Student: A lone phenylalanine among several arginines marks the site on our target, a bacterial plasmid stabilization system protein.

The target sequence is: MLPLSLSRAAVRFLDTLPPRQFRQVARRIIMLMADPRPADAERLRGYEYSRVTVGEYRVIFDIRDDVLCVVAIGERNDDEVYRRLMRR

The starting minibinder is: YDEDDFDDEDINTEEFLDYIFGRIKDIYEEYSNFGDEDEEDYYIEEAKDFKEFVEFLYKNGMITKSQYEKYSKILKRAYQKVVEKAKEFKR

The two are predicted to dock like this:
Amino acid sequence: MLPLSLSRAAVRFLDTLPPRQFRQVARRIIMLMADPRPADAERLRGYEYSRVTVGEYRVIFDIRDDVLCVVAIGERNDDEVYRRLMRR
Amino acid sequence: YDEDDFDDEDINTEEFLDYIFGRIKDIYEEYSNFGDEDEEDYYIEEAKDFKEFVEFLYKNGMITKSQYEKYSKILKRAYQKVVEKAKEFKR
Repeated sequence: MLPLSLSRAAVRFLDTLPPRQFRQVARRIIMLMADPRPADAERLRGYEYSRVTVGEYRVIFDIRDDVLCVVAIGERNDDEVYRRLMRR
Repeated sequence: YDEDDFDDEDINTEEFLDYIFGRIKDIYEEYSNFGDEDEEDYYIEEAKDFKEFVEFLYKNGMITKSQYEKYSKILKRAYQKVVEKAKEFKR
């Protein structure tokens, strides 16, 4: 099981979620710590980041020095999350 | 709006778990104070799902016995708030 590093941006996004969606995303992050290469993870082109889909949301993460780094969480159709990671 | 949001104040595993269950506690406090009768089944089901979640964590060795007891107490209290709120709707 990998230790977690969760970005402040990801925490702020979690704060916006209703209870059910909060539970779903929080649970998914915990399961990633136990299985950091799930079959449904998609690698982002040109970067070390990966993503998993959880309902209407996506969790963007990286594995760095055996730490699961969750760098962003956003809505499934939110290009802004990718832009922050890739260009800024 | 600060572009260094990704670098500051990252939280670790223990902080995240405490955040989760603190958030659950607050969610059910708000329901207890301001919830509607038509939300009752929703919060009952969510409490059950959170209970299954903490059991999953413990059975897979992801939390200690002390954490399991702490988080289970939070969930038991949350469920009690739903039950007590339900009595208000039946009066």

How is a change to the binder judged?

Tutor: Each trial is compared with the parent, the best design so far. All structures and binding outcomes here are computed rather than measured.

Student: What do Ile20Val and Phe53Leu do in trial 1?

Tutor: Predicted affinity increases, and both are carried forward. The smaller side chains keep their target partners, Phe22 and Ala26 for Val20, and Arg27 and Ile30 for Leu53. The binder shifts, and its Thr13 gains a hydrogen bond between its own backbone and that of target Leu4. Less bulk may let it settle better, though neither change is isolated.

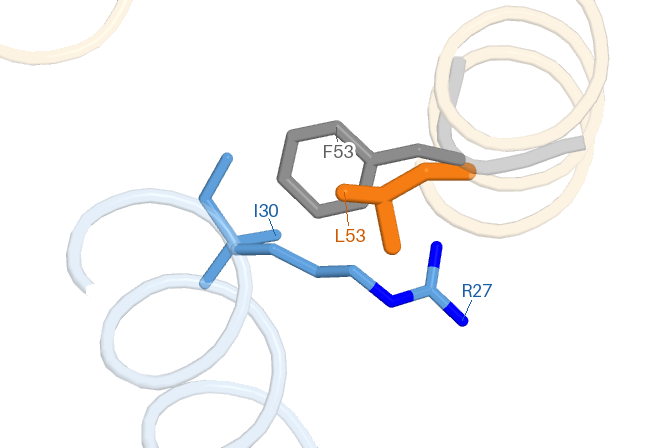
Phe53Leu, with the old binder laid onto the new pose, shows the old side chain in gray, the new in orange, and target Arg27 and Ile30 in blue. In every panel, a dashed line is a polar contact in that particular model; the discussion ignores those that don't recur across predictions.

Student: Trial 2 brings Phe16Arg, Glu46Met, Leu53Val and Met62Phe.

Tutor: Predicted affinity decreases, so the parent stays. Arg16 hydrogen bonds to the backbone of target Leu6 but loses target Ile29, Met46 loses the salt bridge to target Arg23, and Phe62 loses target Met33. Val53 keeps its partners. Placing a charge in a hydrophobic patch plausibly contributes.

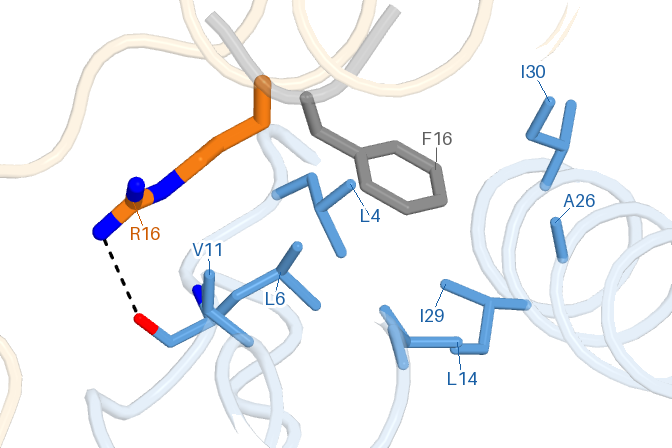
Phe16Arg is shown among target Leu4, Leu6, Ala26 and Ile29.

Student: And Asp8Gly with Phe50Ser in trial 3?

Tutor: Predicted affinity is about the same, and neither is kept. The binder gives up a salt bridge to target Arg8 and ring packing against target Arg23, so both seem dispensable in this parent.

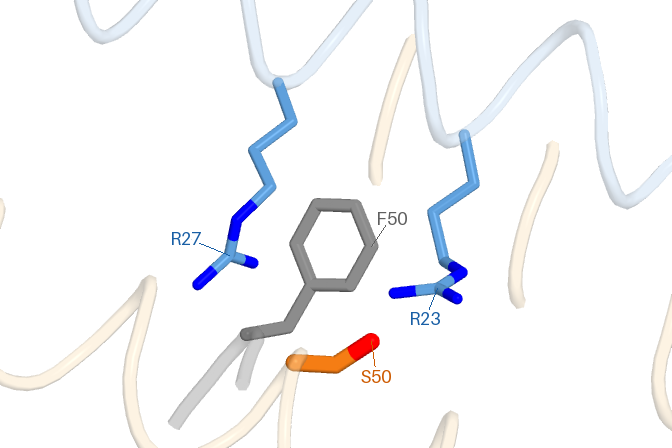
Phe50Ser appears beside target Arg23 and Arg27.

Student: Trial 4 combines Glu9Gly, Ile11Val, Ile27Ala and Phe56Leu.

Tutor: Predicted affinity increases, and all four enter the parent. Ala27 trades target Pro19 for target Arg23, Leu56 keeps target Met1, binder Val11 keeps its backbone bond to target Leu6, and Gly9 stays peripheral. Binder Glu39, Tyr42 and Phe50 gain contacts with target Arg20, Gln24 and Arg27, respectively. Together, the smaller side chains may improve the second helix's fit.

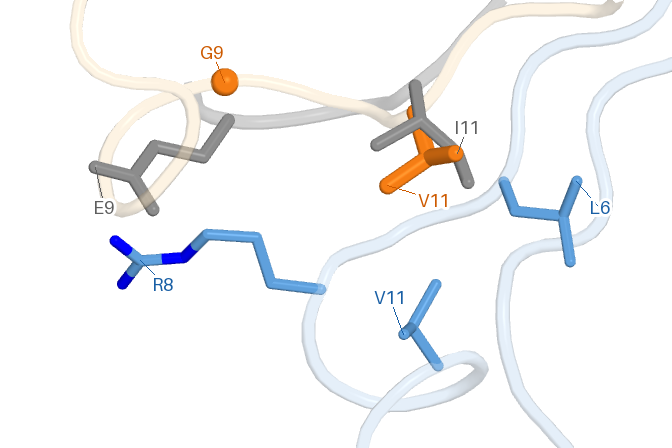
Ile11Val and Glu9Gly are drawn with target Leu6, Arg8 and Val11.

Student: What about Glu30Ala and Lys73Gln in trial 5?

Tutor: Predicted affinity holds steady, and the parent stays. Neither position has a lasting target contact before or after.

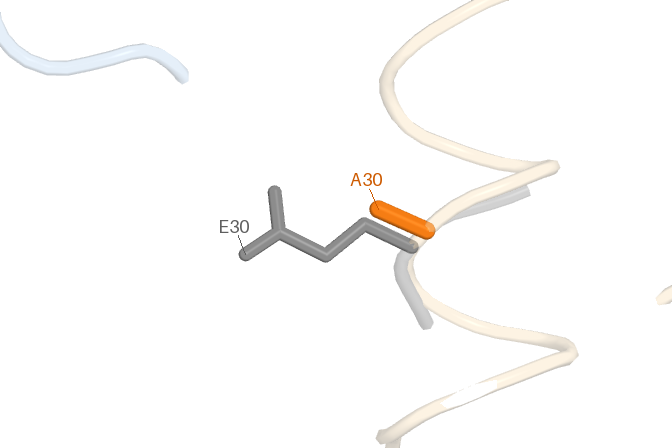
Glu30Ala is shown with no target residue near enough to draw.

Student: Trial 6 has Asp10Asn and Tyr42Lys.

Tutor: There is little change in predicted affinity. Asn10 preserves the hydrogen bond to target Ser5 and adds contact with target Leu6. Lys42 still lies against target Arg20 but loses the bond to target Gln24, which appears expendable here.

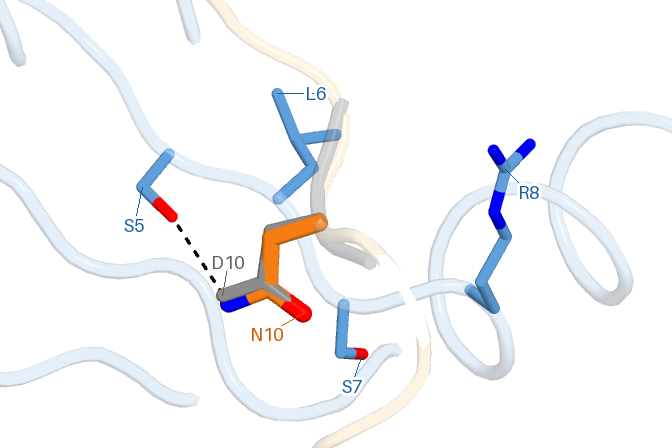
Asp10Asn sits alongside target Ser5, Leu6, Ser7 and Arg8.

Student: What if Tyr42Lys comes with Leu57Ile, as in trial 7?

Tutor: Then predicted affinity decreases. The binder shifts, Lys42 leaves the target, and Ile57 retains target Ile30 but loses target Met1 and Met33. Since Lys42 is tolerated in trial 6, suspicion falls on isoleucine, whose branch near the backbone may fit this patch poorly.

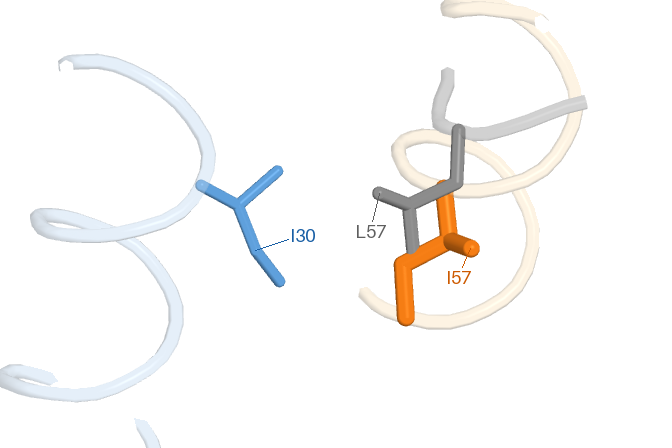
Leu57Ile is shown by target Ile30, with the old binder laid onto the new pose.

Student: Trial 8 makes Asp10Asn, Val20Asp, Tyr42Trp and Asp49Gln.

Tutor: Predicted affinity hardly moves. Asn10 keeps target Ser5, while Asp20 only grazes target Phe22 and Ala26, and Trp42 target Arg20. Gln49 hydrogen bonds to target Arg27, and binder Glu46 takes over the salt bridge there, perhaps offsetting the lost packing.

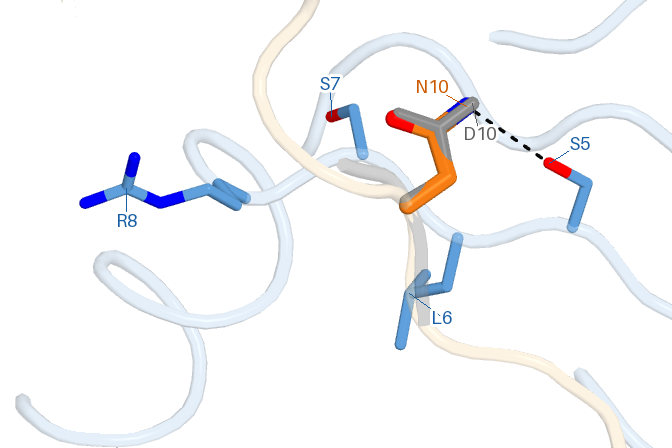
Asp10Asn is drawn with target Ser5 through Arg8.

Student: How do Tyr68Leu and Ser72Ile fare in trial 9?

Tutor: They leave predicted affinity essentially unchanged. Both sit in the binder's third helix, where neither old nor new side chains engage the target.

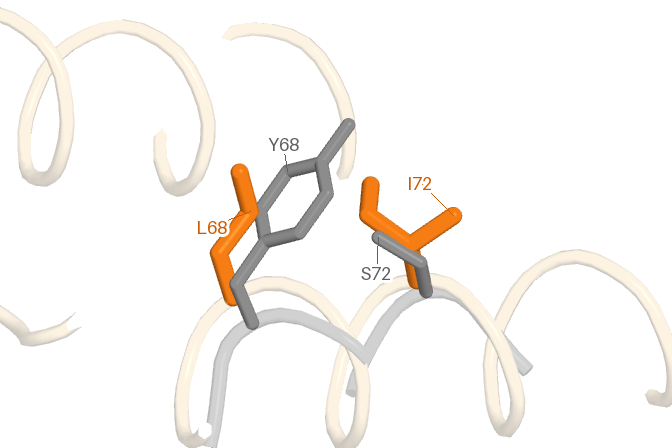
Tyr68Leu and Ser72Ile appear with no target residue in drawing range.

Student: Trial 10 pairs Asp8Ala with Tyr19Ile.

Tutor: Predicted affinity stays level. Ile19 keeps target Phe22 but cannot hydrogen bond to target Asp15, and Ala8 finds target Cys69. The binder shifts, losing its backbone bond to target Leu6 while its Asp5 gains one to target Arg8, a possible compensation.

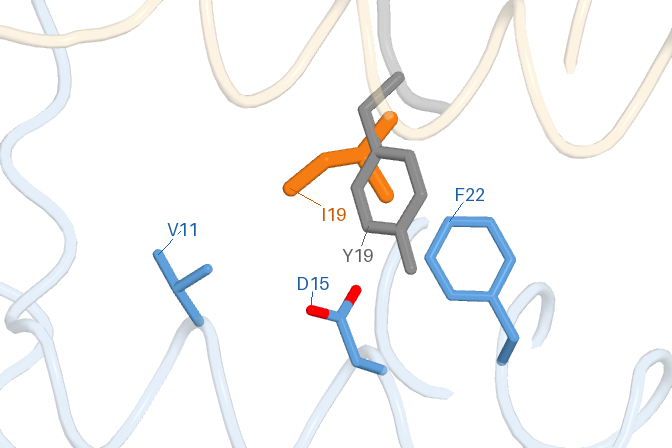
Tyr19Ile is shown with target Val11, Asp15 and Phe22.

Student: What follows from Phe6Trp, Phe16Leu, Arg23Phe and Tyr43Leu in trial 11?

Tutor: A large decrease in predicted affinity. Binder Phe16 spans target Leu4, Leu6, Ala26 and Ile29, whereas Leu16 reaches only Leu4. Binder Phe23 still meets target Phe22, and positions 6 and 43 have little contact to lose. The likeliest reading is that leucine is too small at 16, though that change is not isolated.

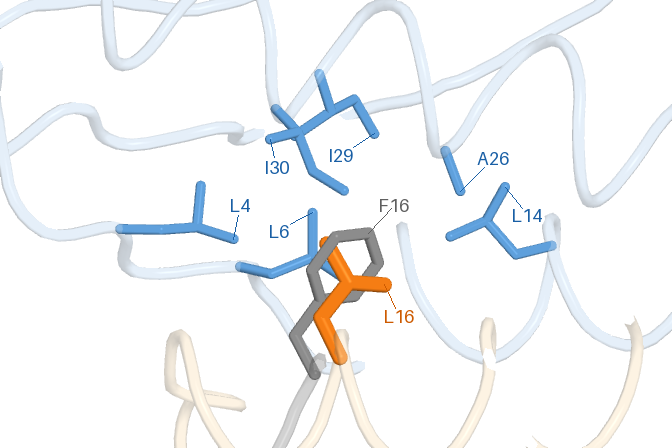
Phe16Leu lies among target Leu4, Leu6, Ala26 and Ile29.

Student: Trial 12 tries Asp10Ser and Ala27Leu.

Tutor: Predicted affinity decreases. Ser10 keeps the bond to target Ser5, but Leu27 touches target Pro19 instead of target Arg23, as the starting isoleucine does. This suggests that a small residue suits position 27.

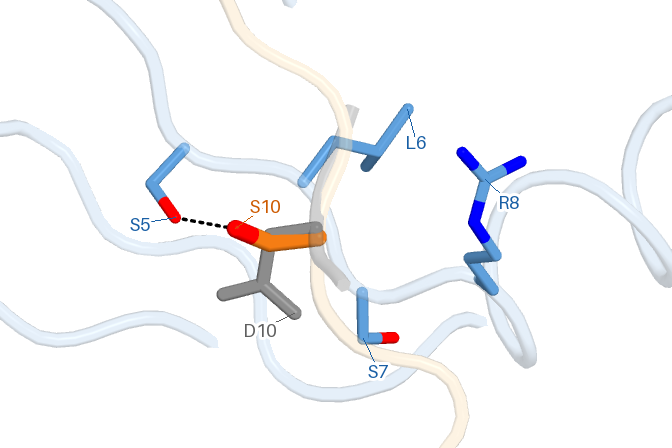
Asp10Ser appears next to target Ser5, Leu6, Ser7 and Arg8.

Student: And Phe50Glu with Leu56Met in trial 13?

Tutor: The pair decreases predicted affinity. Glu50 forms a salt bridge with target Arg23, but the ring's packing along target Arg23 and Arg27 is gone, as is binder Asp49's salt bridge. Met56 moves from target Met1 to Met31. An added charge pair may not replace a flat surface for arginine to lie against.

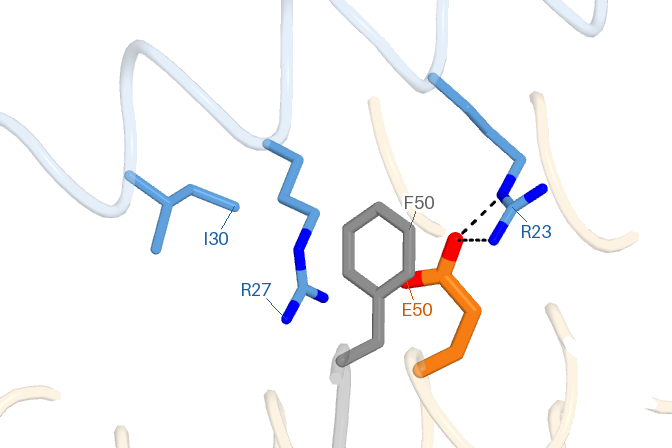
Phe50Glu is drawn with target Arg23, Arg27 and Ile30.

Student: Trial 14 introduces Asp7Gly and Leu53Phe.

Tutor: Predicted affinity is much the same. Position 7 loses only a glancing contact, and Phe53 covers target Arg27, Ile30 and Met31 as leucine does. Either hydrophobic residue seems acceptable in this parent.

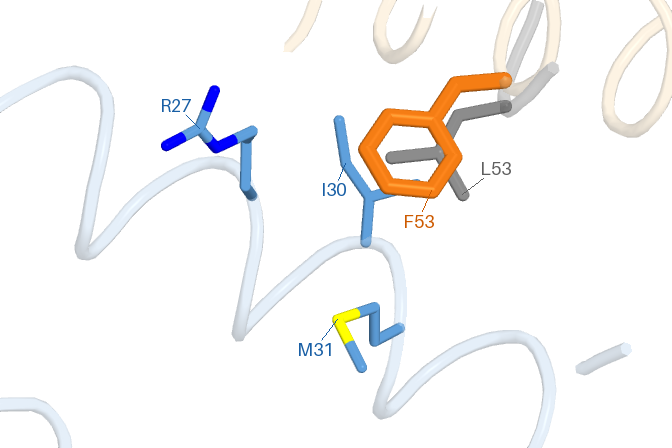
Leu53Phe is shown against target Arg27, Ile30 and Met31.

Student: What of Asp10Asn, Leu17Ile, Tyr43Phe and Phe50Ser in trial 15?

Tutor: Here predicted affinity decreases. Asn10 and Ile17 keep target Ser5 and Ile30, and position 43 loses only faint contacts, but Ser50 largely abandons target Arg23 and Arg27. Serine is tolerated in trial 3, so the ring may matter more now that it reaches both arginines, or the other changes may contribute.

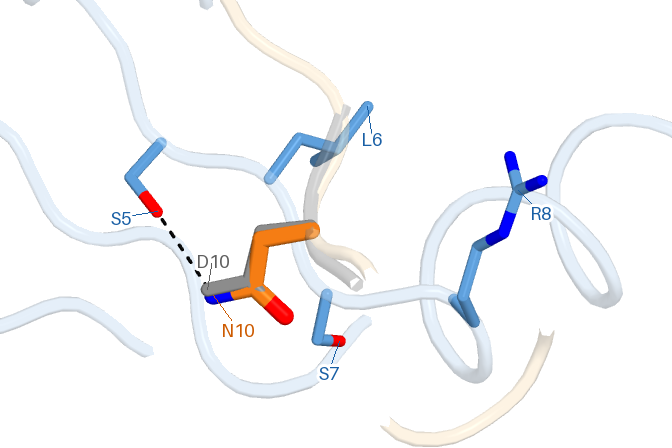
Asp10Asn is pictured near target Ser5 through Arg8.

Student: Trial 16 has Glu46Gln and Leu57Tyr.

Tutor: Predicted affinity decreases sharply. Gln46 still touches target Arg23 but forms no salt bridge. Tyr57 gains a hydrogen bond to the backbone of target Ile30 and loses target Met33. Both the missing charge and the bulkier, more polar ring could be responsible.

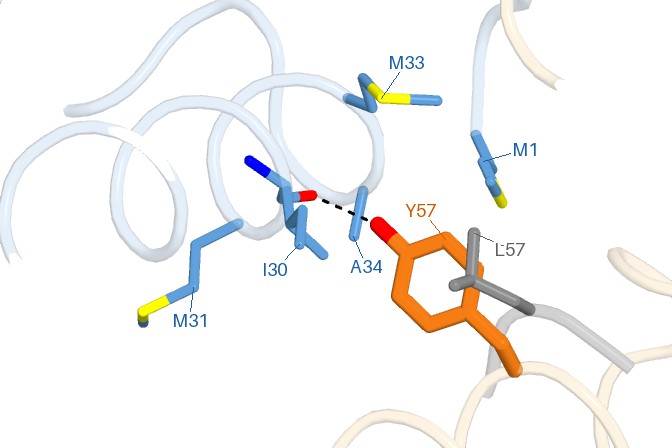
Leu57Tyr appears among target Met1, Ile30, Met31, Met33 and Ala34.

Student: How about Asp7Glu, Tyr19Arg, Arg23Gly and Glu46Lys in trial 17?

Tutor: Together they decrease predicted affinity. Glu7 remains marginal and Arg19 forms a salt bridge with target Asp15, but Gly23 loses target Phe22. Lys46 loses target Arg23 altogether, as might be expected when like charges meet.

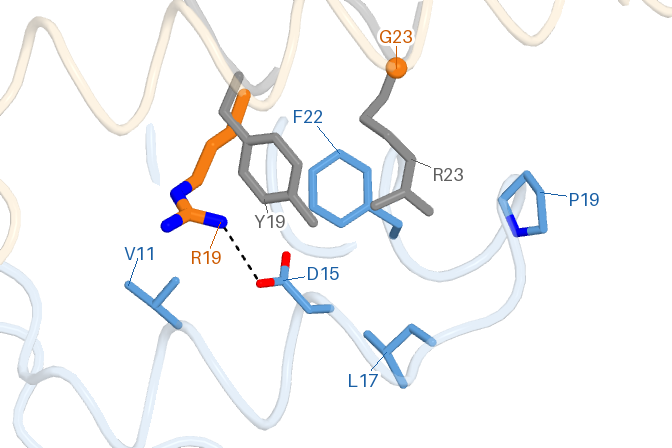
Tyr19Arg and Arg23Gly are shown with target Val11, Asp15 and Phe22.

Student: Trial 18 combines Val20Leu and Asp49Glu.

Tutor: Predicted affinity is roughly unchanged. Leu20 still rests on target Phe22 and Ala26, and Glu49 keeps the salt bridge to target Arg27. Both preserve the chemistry, and there appears to be room for the extra length.

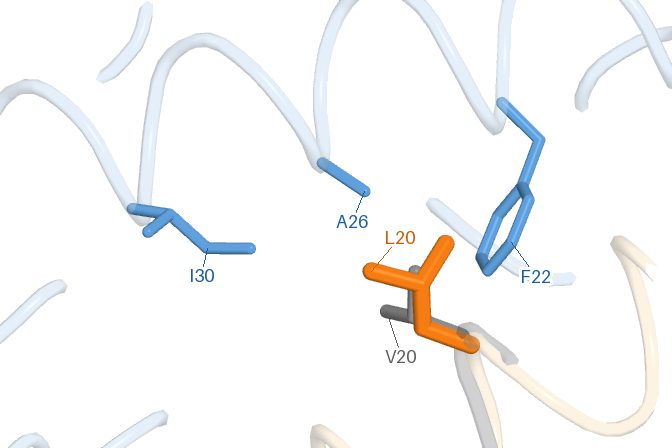
Val20Leu is drawn beside target Phe22, Ala26 and Ile30.

Student: What do Asp8Asn, Arg23Glu, Tyr42Trp and Glu46Asn do in trial 19?

Tutor: Predicted affinity decreases. Asn8 stays off the target, Glu23 keeps target Phe22, and Trp42 lies against target Arg20 and Arg23 without the bond to Gln24. The short, neutral Asn46 scarcely reaches target Arg23, making the lost salt bridge a plausible cause.

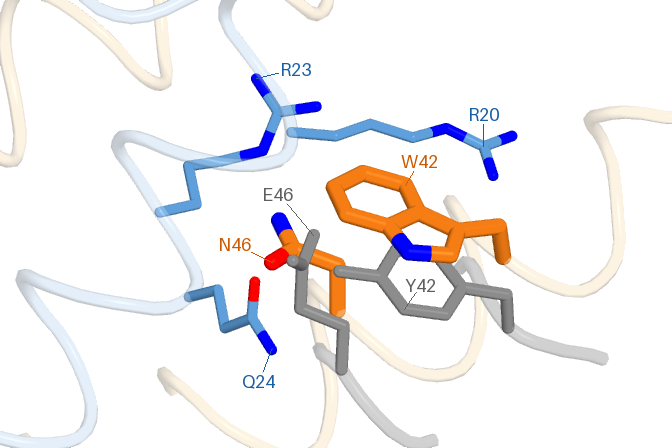
Tyr42Trp and Glu46Asn appear with target Arg20, Arg23 and Gln24.

Student: Which design is best overall?

Tutor: The one from trial 4, with predicted affinity far above the start. It carries Glu9Gly, Ile11Val, Ile20Val, Ile27Ala, Phe53Leu and Phe56Leu, and no later change is kept.

Its sequence is: YDEDDFDDGDVNTEEFLDYVFGRIKDAYEEYSNFGDEDEEDYYIEEAKDFKELVELLYKNGMITKSQYEKYSKILKRAYQKVVEKAKEFKR

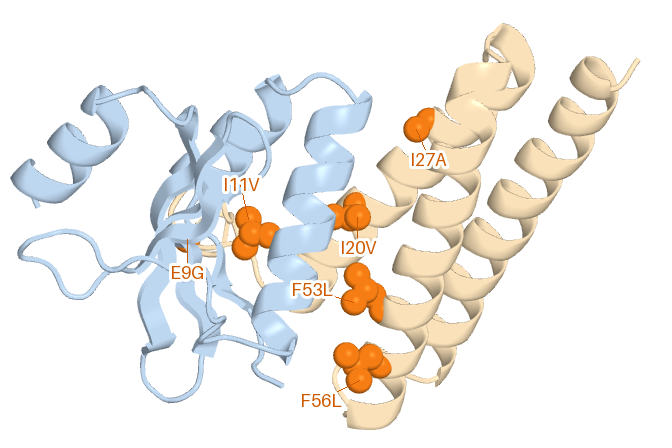
The whole final complex shows the target in pale blue, the binder in pale orange, and side chains that differ from the start as orange spheres.

Student: So what does this target want from a binder?

Tutor: The predictions favor well-fitted hydrophobic packing, with acidic residues facing the target's arginines. Because changes always come in groups, each position's role is an inference.

The strongest cases are phenylalanine at binder position 16, spanning target Leu4, Leu6, Ala26 and Ile29; leucine at 57, against target Met1, Ile30 and Met33; and glutamate at 46, paired with target Arg23. Every trial replacing one of these decreases predicted affinity. The best design also seems to benefit from its Phe50 along target Arg23 and Arg27 and from a small Ala27, while its Val11 and Thr13 pair backbones with target Leu6 and Leu4. Binder Arg23, on target Phe22, is prudent to keep, though it is only ever replaced alongside position 16 or 46.

Binder positions 10, 19, 20, 42, 49 and 53 accept some variation. The predictions argue against a charged or smaller residue at 16, a neutral or positive one at 46, a polar one at 50 in the best design, bulk at 27, and isoleucine or tyrosine at 57.